The target is the DUF5659 domain-containing protein from a Pseudomonadota bacterium.

Target sequence: MPPQGKITTTDIFKGAYFLCCGCDLDSIAFNRTVRNVQIAEFWIKGADIEVLDRDYRSGKARINPLQFREALNHLRDLLFKAKDERKRRESE

Starting nanobody, numbered sequentially along the chain: QVQLVESGGGSVQAGGSLRLSCAASGTTSTLYMMGWFRQAPGKEREGVAALLVASDRTYYADSVKGRFTVSLDNAKNTVYLQMNSLKPEDTALYYCAAKRPYSSKWDKPELYSYWGQGTQVTVSA

Backbone model:
């Protein structure tokens, strides 16, 4: 099995694009910016991730918009669940 | 609410070719992957080939790479499996399958929610 690349992104739309292209969401991490704003980072792995990232940034990505919408909704649901679980842990 | 109907199976001599079709109907916009599994008598069902509906990336079992091609015709909601250079060990019941979970694991039958009834492929020596 070929090794998989990893990337992080705070851009949920890029995250959904990666899912549509066969990458896996590894985890969602929460960090704080220098302005103390909580930000979510999507940790994503995939075999062709460098090529996929380049295609996204250069405007060459081609995906079906209905499936993109579904992938985006999926990530939004996961982000909500992760925020909720983090909030629960912090209130103990 | 997805129905899958396979066709195109049959008997062929070793070295021959067959093309399987799988017509999908229903709420197909929610599908992440579609693909083909096969099961020979006395063996476990195994993944043969799959593709991502959104981006046309494809996956193949090592045993069929270079001989089989999976493709999708979005206008017809139909996935195909072109099987060339067939061998007797390709003899099996072939199933079309589709899944919704966002996982690159293409060959795990437990992740697939929709299945066709299967079409028999028999390859004689």
């Amino acid at each position: 099995m070929p090794p998989q690349g990893k990337i992080t992104t705070t851009d949920i739309f890029k995250g959904a694009y990666f899912l549509c292209c066969g990458c896996d969401l590894d985890s969602i991490a929460f960090n704080r910016t220098v302005r103390n704003v909580q930000i979510a980072e999507f940790w994503i792995k995939g075999a062709d991730i460098e090529v996929l990232d380049r295609d996204y940034r250069s405007g060459k990505a081609r995906i079906n918009p209905l499936q993109f919408r579904e992938a985006l909704n999926h990530l939004r649901d996961l982000l909500f669940k992760a925020k909720d679980e983090r909030k629960r842990r912090e209130s103990e | 609410q997805v129905q899958l109907v396979e066709s195109g199976g049959g008997s062929v001599q070793a070295g021959g070719s067959l093309r399987l079709s799988c017509a999908a109907s229903g709420t197909t916009s929610t599908l992440y992957m579609m693909g083909w599994f096969r099961q020979a008598p006395g063996k476990e069902r195994e993944g043969v080939a799959a593709l991502l509906v959104a981006s046309d990336r494809t996956y193949y079992a090592d045993s069929v790479k270079g001989r089989f091609t999976v493709s999708l015709d979005n206008a017809k909601n139909t996935v195909y499996l072109q099987m060339n250079s067939l061998k007797p060990e390709d003899t099996a019941l072939y199933y079309c399958a589709a899944k919704r979970p966002y996982s690159s694991k293409w060959d795990k039958p437990e992740l697939y929610s929709y299945w066709g009834q299967g079409t028999q492929v028999t390859v004689s020596a």

All structures and binding effects described here are computed predictions, not measurements.

## Mutant 1: CDR1

Is S29→D a help, a hindrance or neither for binding? A large hindrance, as predicted. Binder S29 rests against target L66, while the mutant cannot be placed reliably on the target. That single contact does not explain the loss.

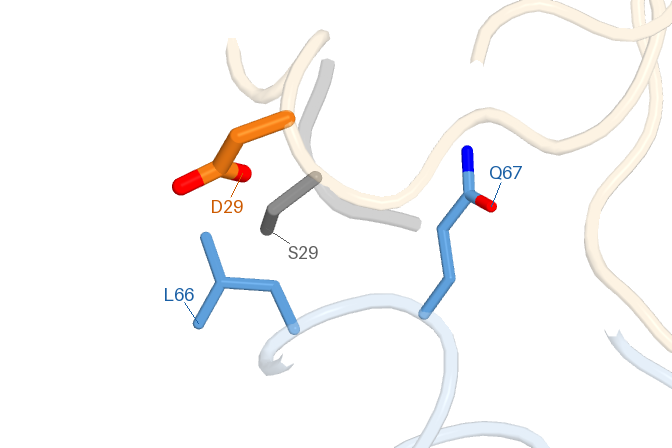
S29→D near target L66 and Q67, with the old side chain gray, the new one orange and target residues blue. Only one of the repeated predictions is pictured each time, with dashes for its possible hydrogen bonds; some don't hold up in repeat predictions, and the text doesn't count them.

## Mutant 2: All three loops

Does S29→D + R57→K + Y102→F improve on the baseline, still the starting design? No, it is predicted to be on par and is not kept. Binder D29 touches target L66, so aspartate can fit here. K57 only grazes target C21 and D48, where arginine made a backbone hydrogen bond and a salt bridge. F102 loses the hydrogen bond to target A71's backbone but adds contact with E70, and binder Y32 loses its packing against target L19. The contacts do not explain why this combination holds up.

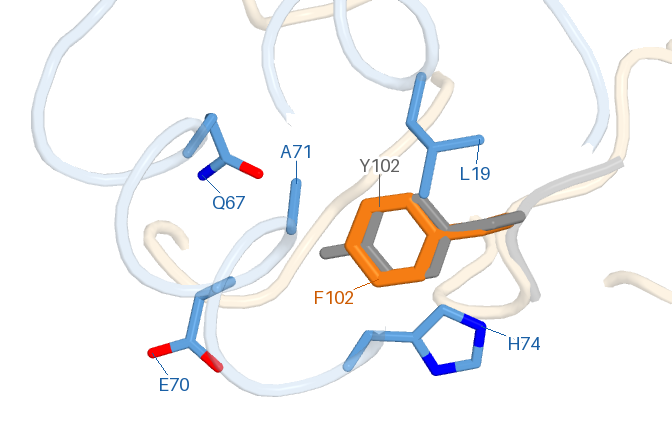
Y102→F among target L19, Q67, E70, A71 and H74.

## Mutant 3: CDR3

Does S103→R undermine the baseline? Yes, severely in the prediction. Binder S103 only brushes target D24. Arginine might pair with that acid, yet no dependable complex emerges, perhaps because the loop cannot accommodate so long a side chain.

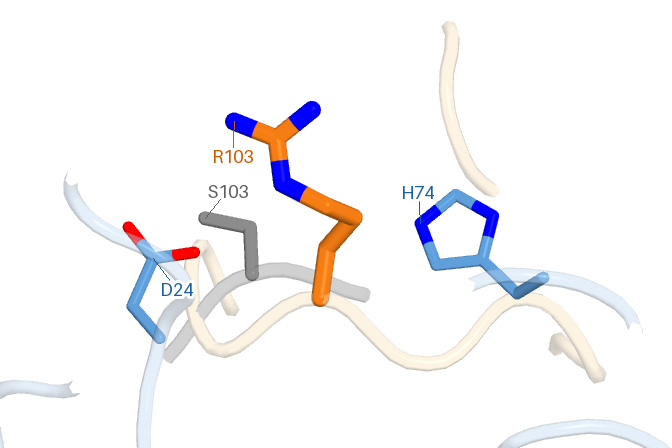
S103→R near target D24 and H74.

## Mutant 4: CDR2

What is the verdict on A54→I? It is expected to hinder binding greatly. Binder A54 nestles against target C20 and Q67 and shares a backbone-to-backbone hydrogen bond with N64. The mutant has no trustworthy placement, suggesting that a branched side chain crowds this close approach.

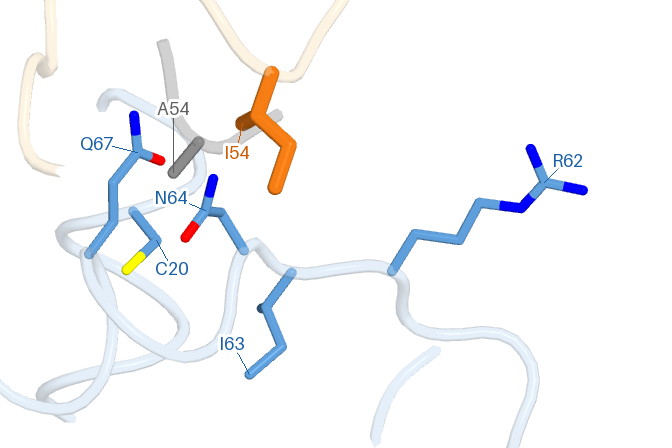
A54→I among target C20, R62, I63, N64 and Q67.

## Mutant 5: All three loops

Is Y32→V + S55→R + S104→I an improvement? No, the prediction is a long step backward. Binder Y32 and S55 hydrogen-bond to the backbones of target L19 and C20, respectively, and binder S104 bonds to target D24. All three hydroxyl groups disappear and the binding mode becomes uncertain, but no single change can be blamed.

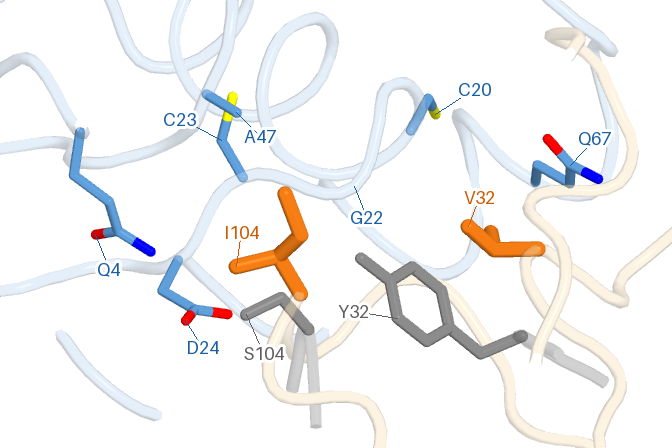
S104→I and Y32→V with target Q4, C20, G22, C23, D24, A47 and Q67.

## Mutant 6: CDR2 and CDR3

Does R57→S + Y59→F + S104→G undercut the baseline? Yes, predicted binding falls sharply, with no reliable complex. Serine cannot replace binder R57's salt bridge to target D48, and glycine has no side chain to offer target D24. Binder Y59 only skims target G22, so the other two changes are likelier causes, though neither is isolated.

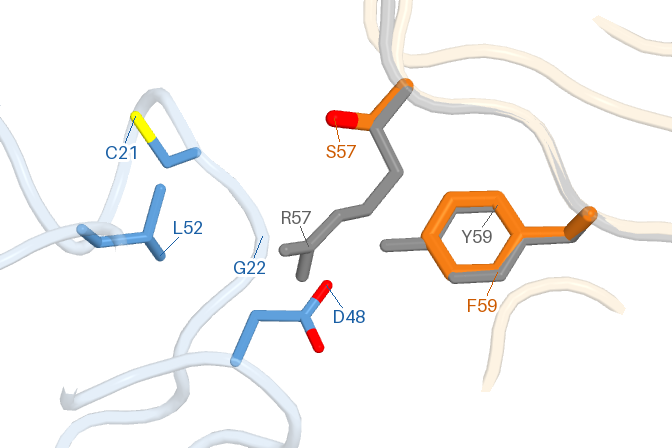
R57→S and Y59→F, overlaid on the earlier pose, with target C21, G22, D48 and L52.

## Mutant 7: CDR1 and CDR2

Does S29→F + V53→P + A54→G help or hinder? It hinders badly, by the prediction. Binder S29 touches target L66, and binder V53 and A54 both lean on target Q67. The mutant finds no convincing position. Rigid proline beside flexible glycine may reshape CDR2, although the bulky F29 could also contribute.

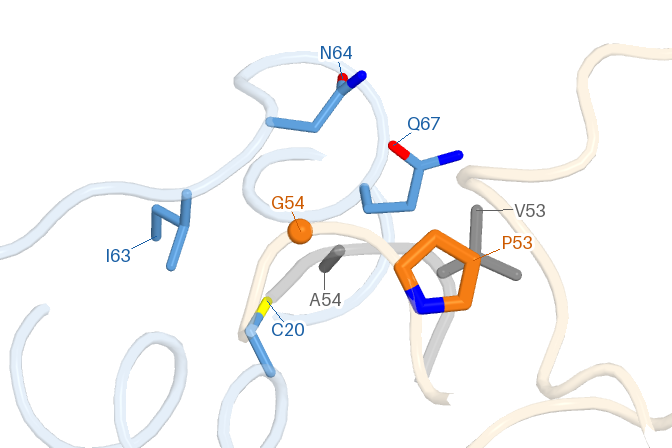
A54→G and V53→P, overlaid on the earlier pose, with target C20, I63, N64 and Q67.

## Mutant 8: CDR2

Is S55→N a step forward? Yes, it is a predicted improvement and becomes the baseline. Binder S55 hydrogen-bonds to target C20's backbone and sits against C21. Asparagine gives up that bond and lightly touches both cysteines, along with target R62 and I63. These faint contacts do not readily explain the gain.

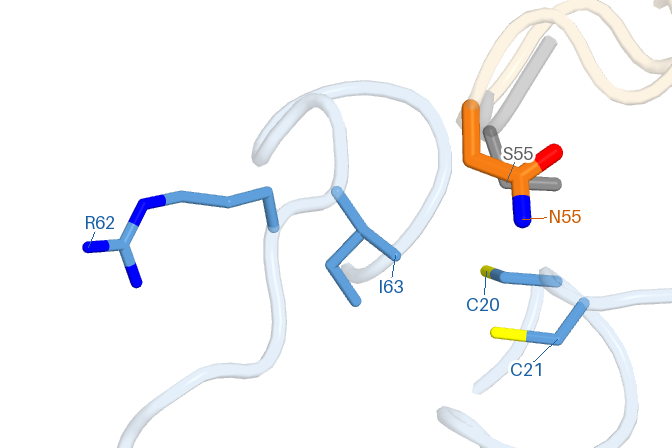
S55→N near target C20, C21, R62 and I63.

## Mutant 9: CDR1

Does Y32→V alone undermine the new baseline? Yes, the expected loss is large, and the mutant's placement is uncertain. Binder Y32 both lies against target L19 and hydrogen-bonds to its backbone. Valine, short and without a hydroxyl, probably cannot take over this double role.

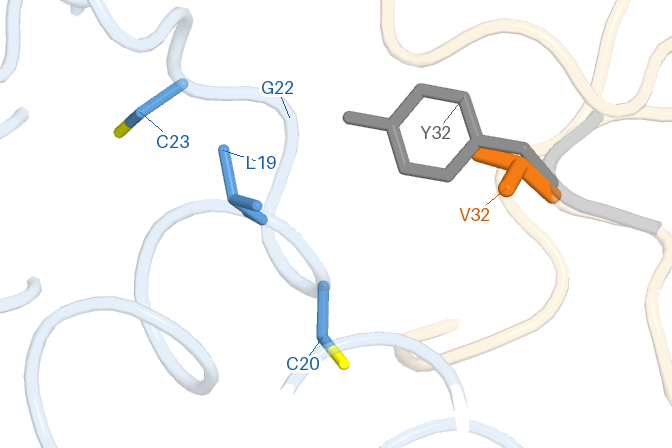
Y32→V, overlaid on the earlier pose, with target L19, C20, G22 and C23.

## Mutant 10: All three loops

What is the verdict on L31→I + L52→Q + S103→T? A major predicted hindrance, with no dependable complex. Binder L31 and S103 only graze target Q67 and D24, respectively, whereas binder L52 covers target C21 and G22. Polar glutamine may suit that patch poorly, but the three effects cannot be separated.

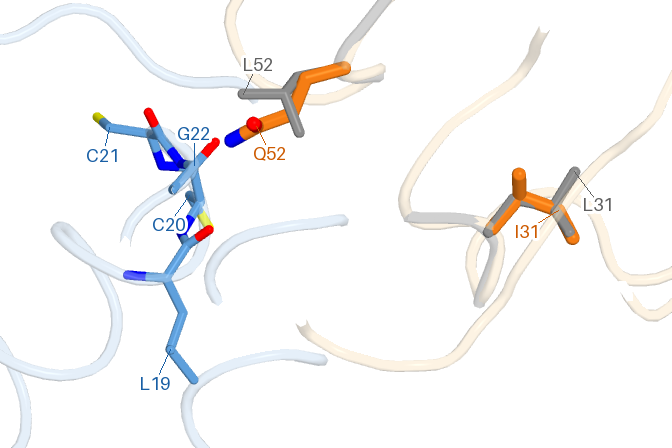
L52→Q and L31→I, overlaid on the earlier pose, with target L19, C20, C21 and G22.

## Mutant 11: All three loops

Does S29→R + N55→S + S103→T improve on the baseline? Yes, predicted binding improves, and all three changes carry forward. Binder R29 keeps the backbone hydrogen bond to target Q67 that S29 makes in the baseline. It adds packing against target L66 and E70 and a salt bridge with E70, despite the like charge of target R69 nearby.

The restored binder S55 regains its bond to target C20's backbone, and both it and binder R57 now rest against target C21. Binder T103, like serine, just brushes target D24. The salt bridge is a plausible source of the gain, but it is not tested alone.

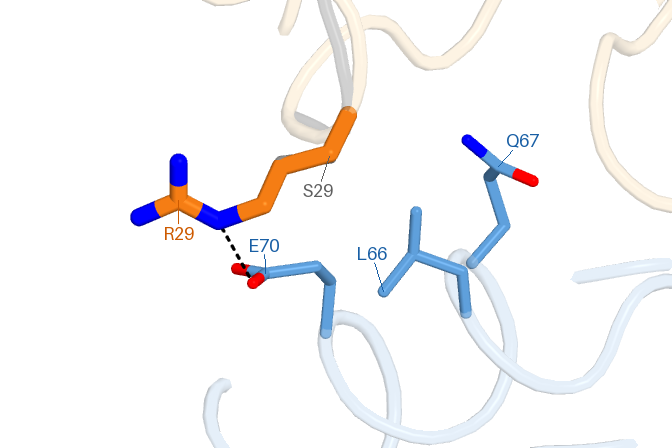
S29→R beside target L66, Q67 and E70.

## Mutant 12: All three loops

Does Y32→R + A54→F + Y102→H weaken the new baseline? Yes, heavily in the prediction, leaving no credible placement. Both binder tyrosines touch target L19 and hydrogen-bond to the target's backbone, and both give way to more polar residues. Phenylalanine also brings bulk to the snug site beside target C20 and Q67. Any of these could be responsible.

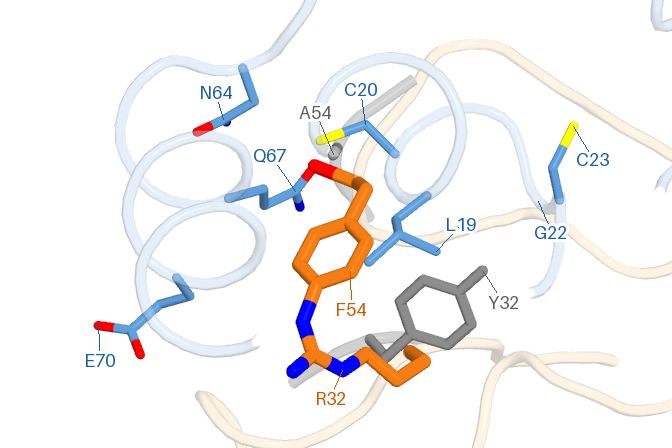
A54→F and Y32→R with target L19, C20, G22, C23, N64, Q67 and E70.

## Mutant 13: All three loops

Is Y32→L + R57→G + T103→S a help or a hindrance? A large predicted hindrance, again without a reliable complex. Leucine cannot make binder Y32's hydrogen bond to target L19, and glycine removes the side chain that engages target C21 and D48. Serine at binder position 103 served earlier baselines, so it is the least likely cause.

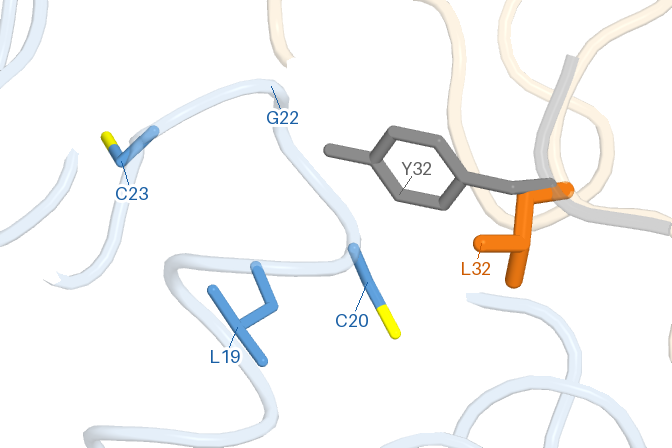
Y32→L, overlaid on the earlier pose, with target L19, C20, G22 and C23.

## Mutant 14: CDR3

Is Y102→F alone an improvement? No, it is modelled as far worse. The binder's ring still meets target L19, A71 and H74 and adds Q67 and E70, but the hydrogen bond to A71's backbone is gone. Binder R29 also loses its hold on target E70 and its bond to Q67, while binder R57 gains a bond to target A47's backbone.

Mutant 2 tolerated this change, but had no R29 salt bridge to lose. The hydroxyl's value therefore seems to depend on the surrounding residues.

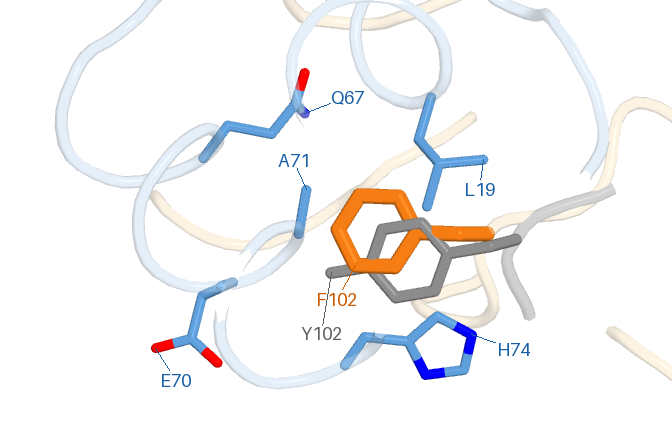
Y102→F against target L19, Q67, E70, A71 and H74.

## Mutant 15: CDR3

Does Y102→R undermine the baseline? Yes, predicted binding drops steeply, and the mutant cannot be positioned with confidence. A flexible, charged side chain is probably a poor substitute for the binder's aromatic ring against target L19, A71 and H74.

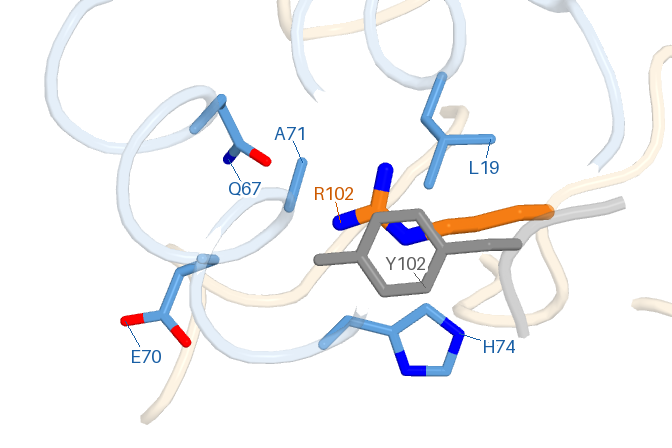
Y102→R among target L19, Q67, E70, A71 and H74.

## Mutant 16: CDR2

What is the verdict on Y59→I? It is a predicted help and joins the baseline. Binder Y59 only skims target G22, and isoleucine makes no consistent target contact. The contacts leave the gain unexplained, though an indirect effect on the loop is possible.

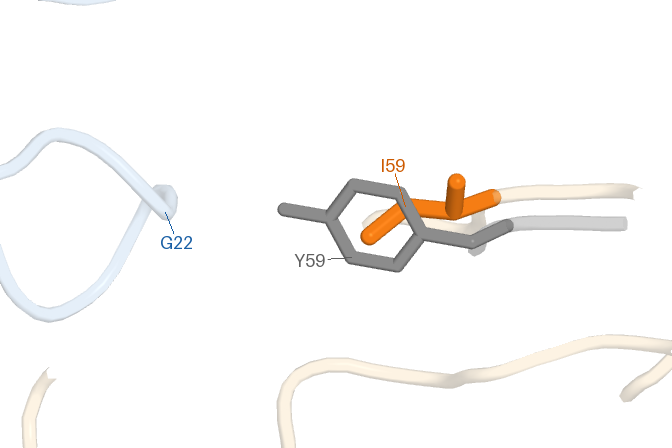
Y59→I near target G22.

## Mutant 17: CDR1

Is Y32→F a step forward? No, it is predicted to be a long step back. Without the hydroxyl, the binder's ring loses its hydrogen bond to target L19's backbone and only grazes L19, C20 and G22. A new contact between binder T30 and target E70 does not compensate. The hydroxyl appears to hold the ring in place.

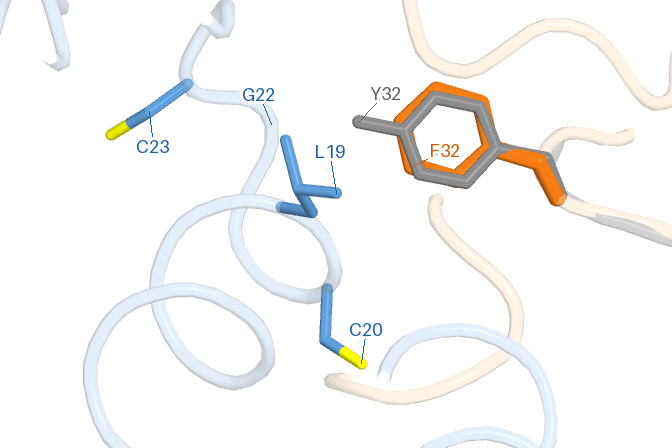
Y32→F near target L19, C20, G22 and C23.

## What the predictions favor

The best design is mutant 16, which differs from the start by S29→R + Y59→I + S103→T. Its predicted binding is far better than the start's, and its interface is modelled with confidence.

Final sequence: QVQLVESGGGSVQAGGSLRLSCAASGTTRTLYMMGWFRQAPGKEREGVAALLVASDRTIYADSVKGRFTVSLDNAKNTVYLQMNSLKPEDTALYYCAAKRPYTSKWDKPELYSYWGQGTQVTVSA

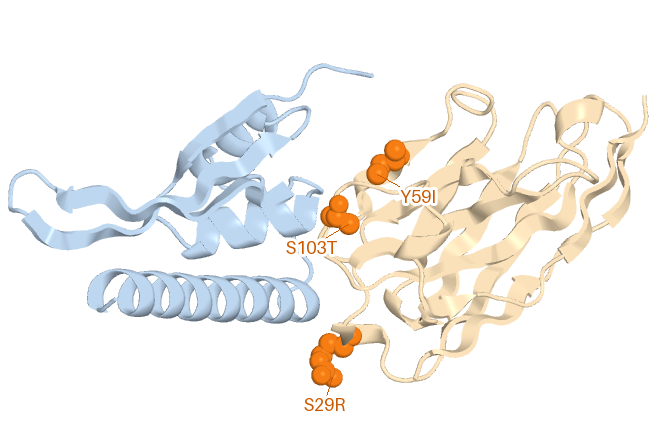
The final complex, with the target pale blue, the binder pale orange and the side chains that differ from the start as orange spheres.

The predictions favor tyrosines at binder positions 32 and 102, each pairing ring contact with a hydrogen bond to the target's backbone, at L19 and A71 respectively. They also favor small alanine at binder position 54, close to target C20, N64 and Q67.

Around this core, binder R29 and R57 form salt bridges with target E70 and D48, binder L52 and V53 supply nonpolar contact, and binder S104 hydrogen-bonds to target D24. None of these choices is tested alone, so their support is weaker. Small polar residues suit binder position 55, and serine or threonine suits 103. At binder position 59, isoleucine is favored over tyrosine even without steady target contact.

The changes to avoid are replacing Y32, adding bulk at 54, placing arginine at 102 or 103, and removing Y102's hydroxyl when R29 is present.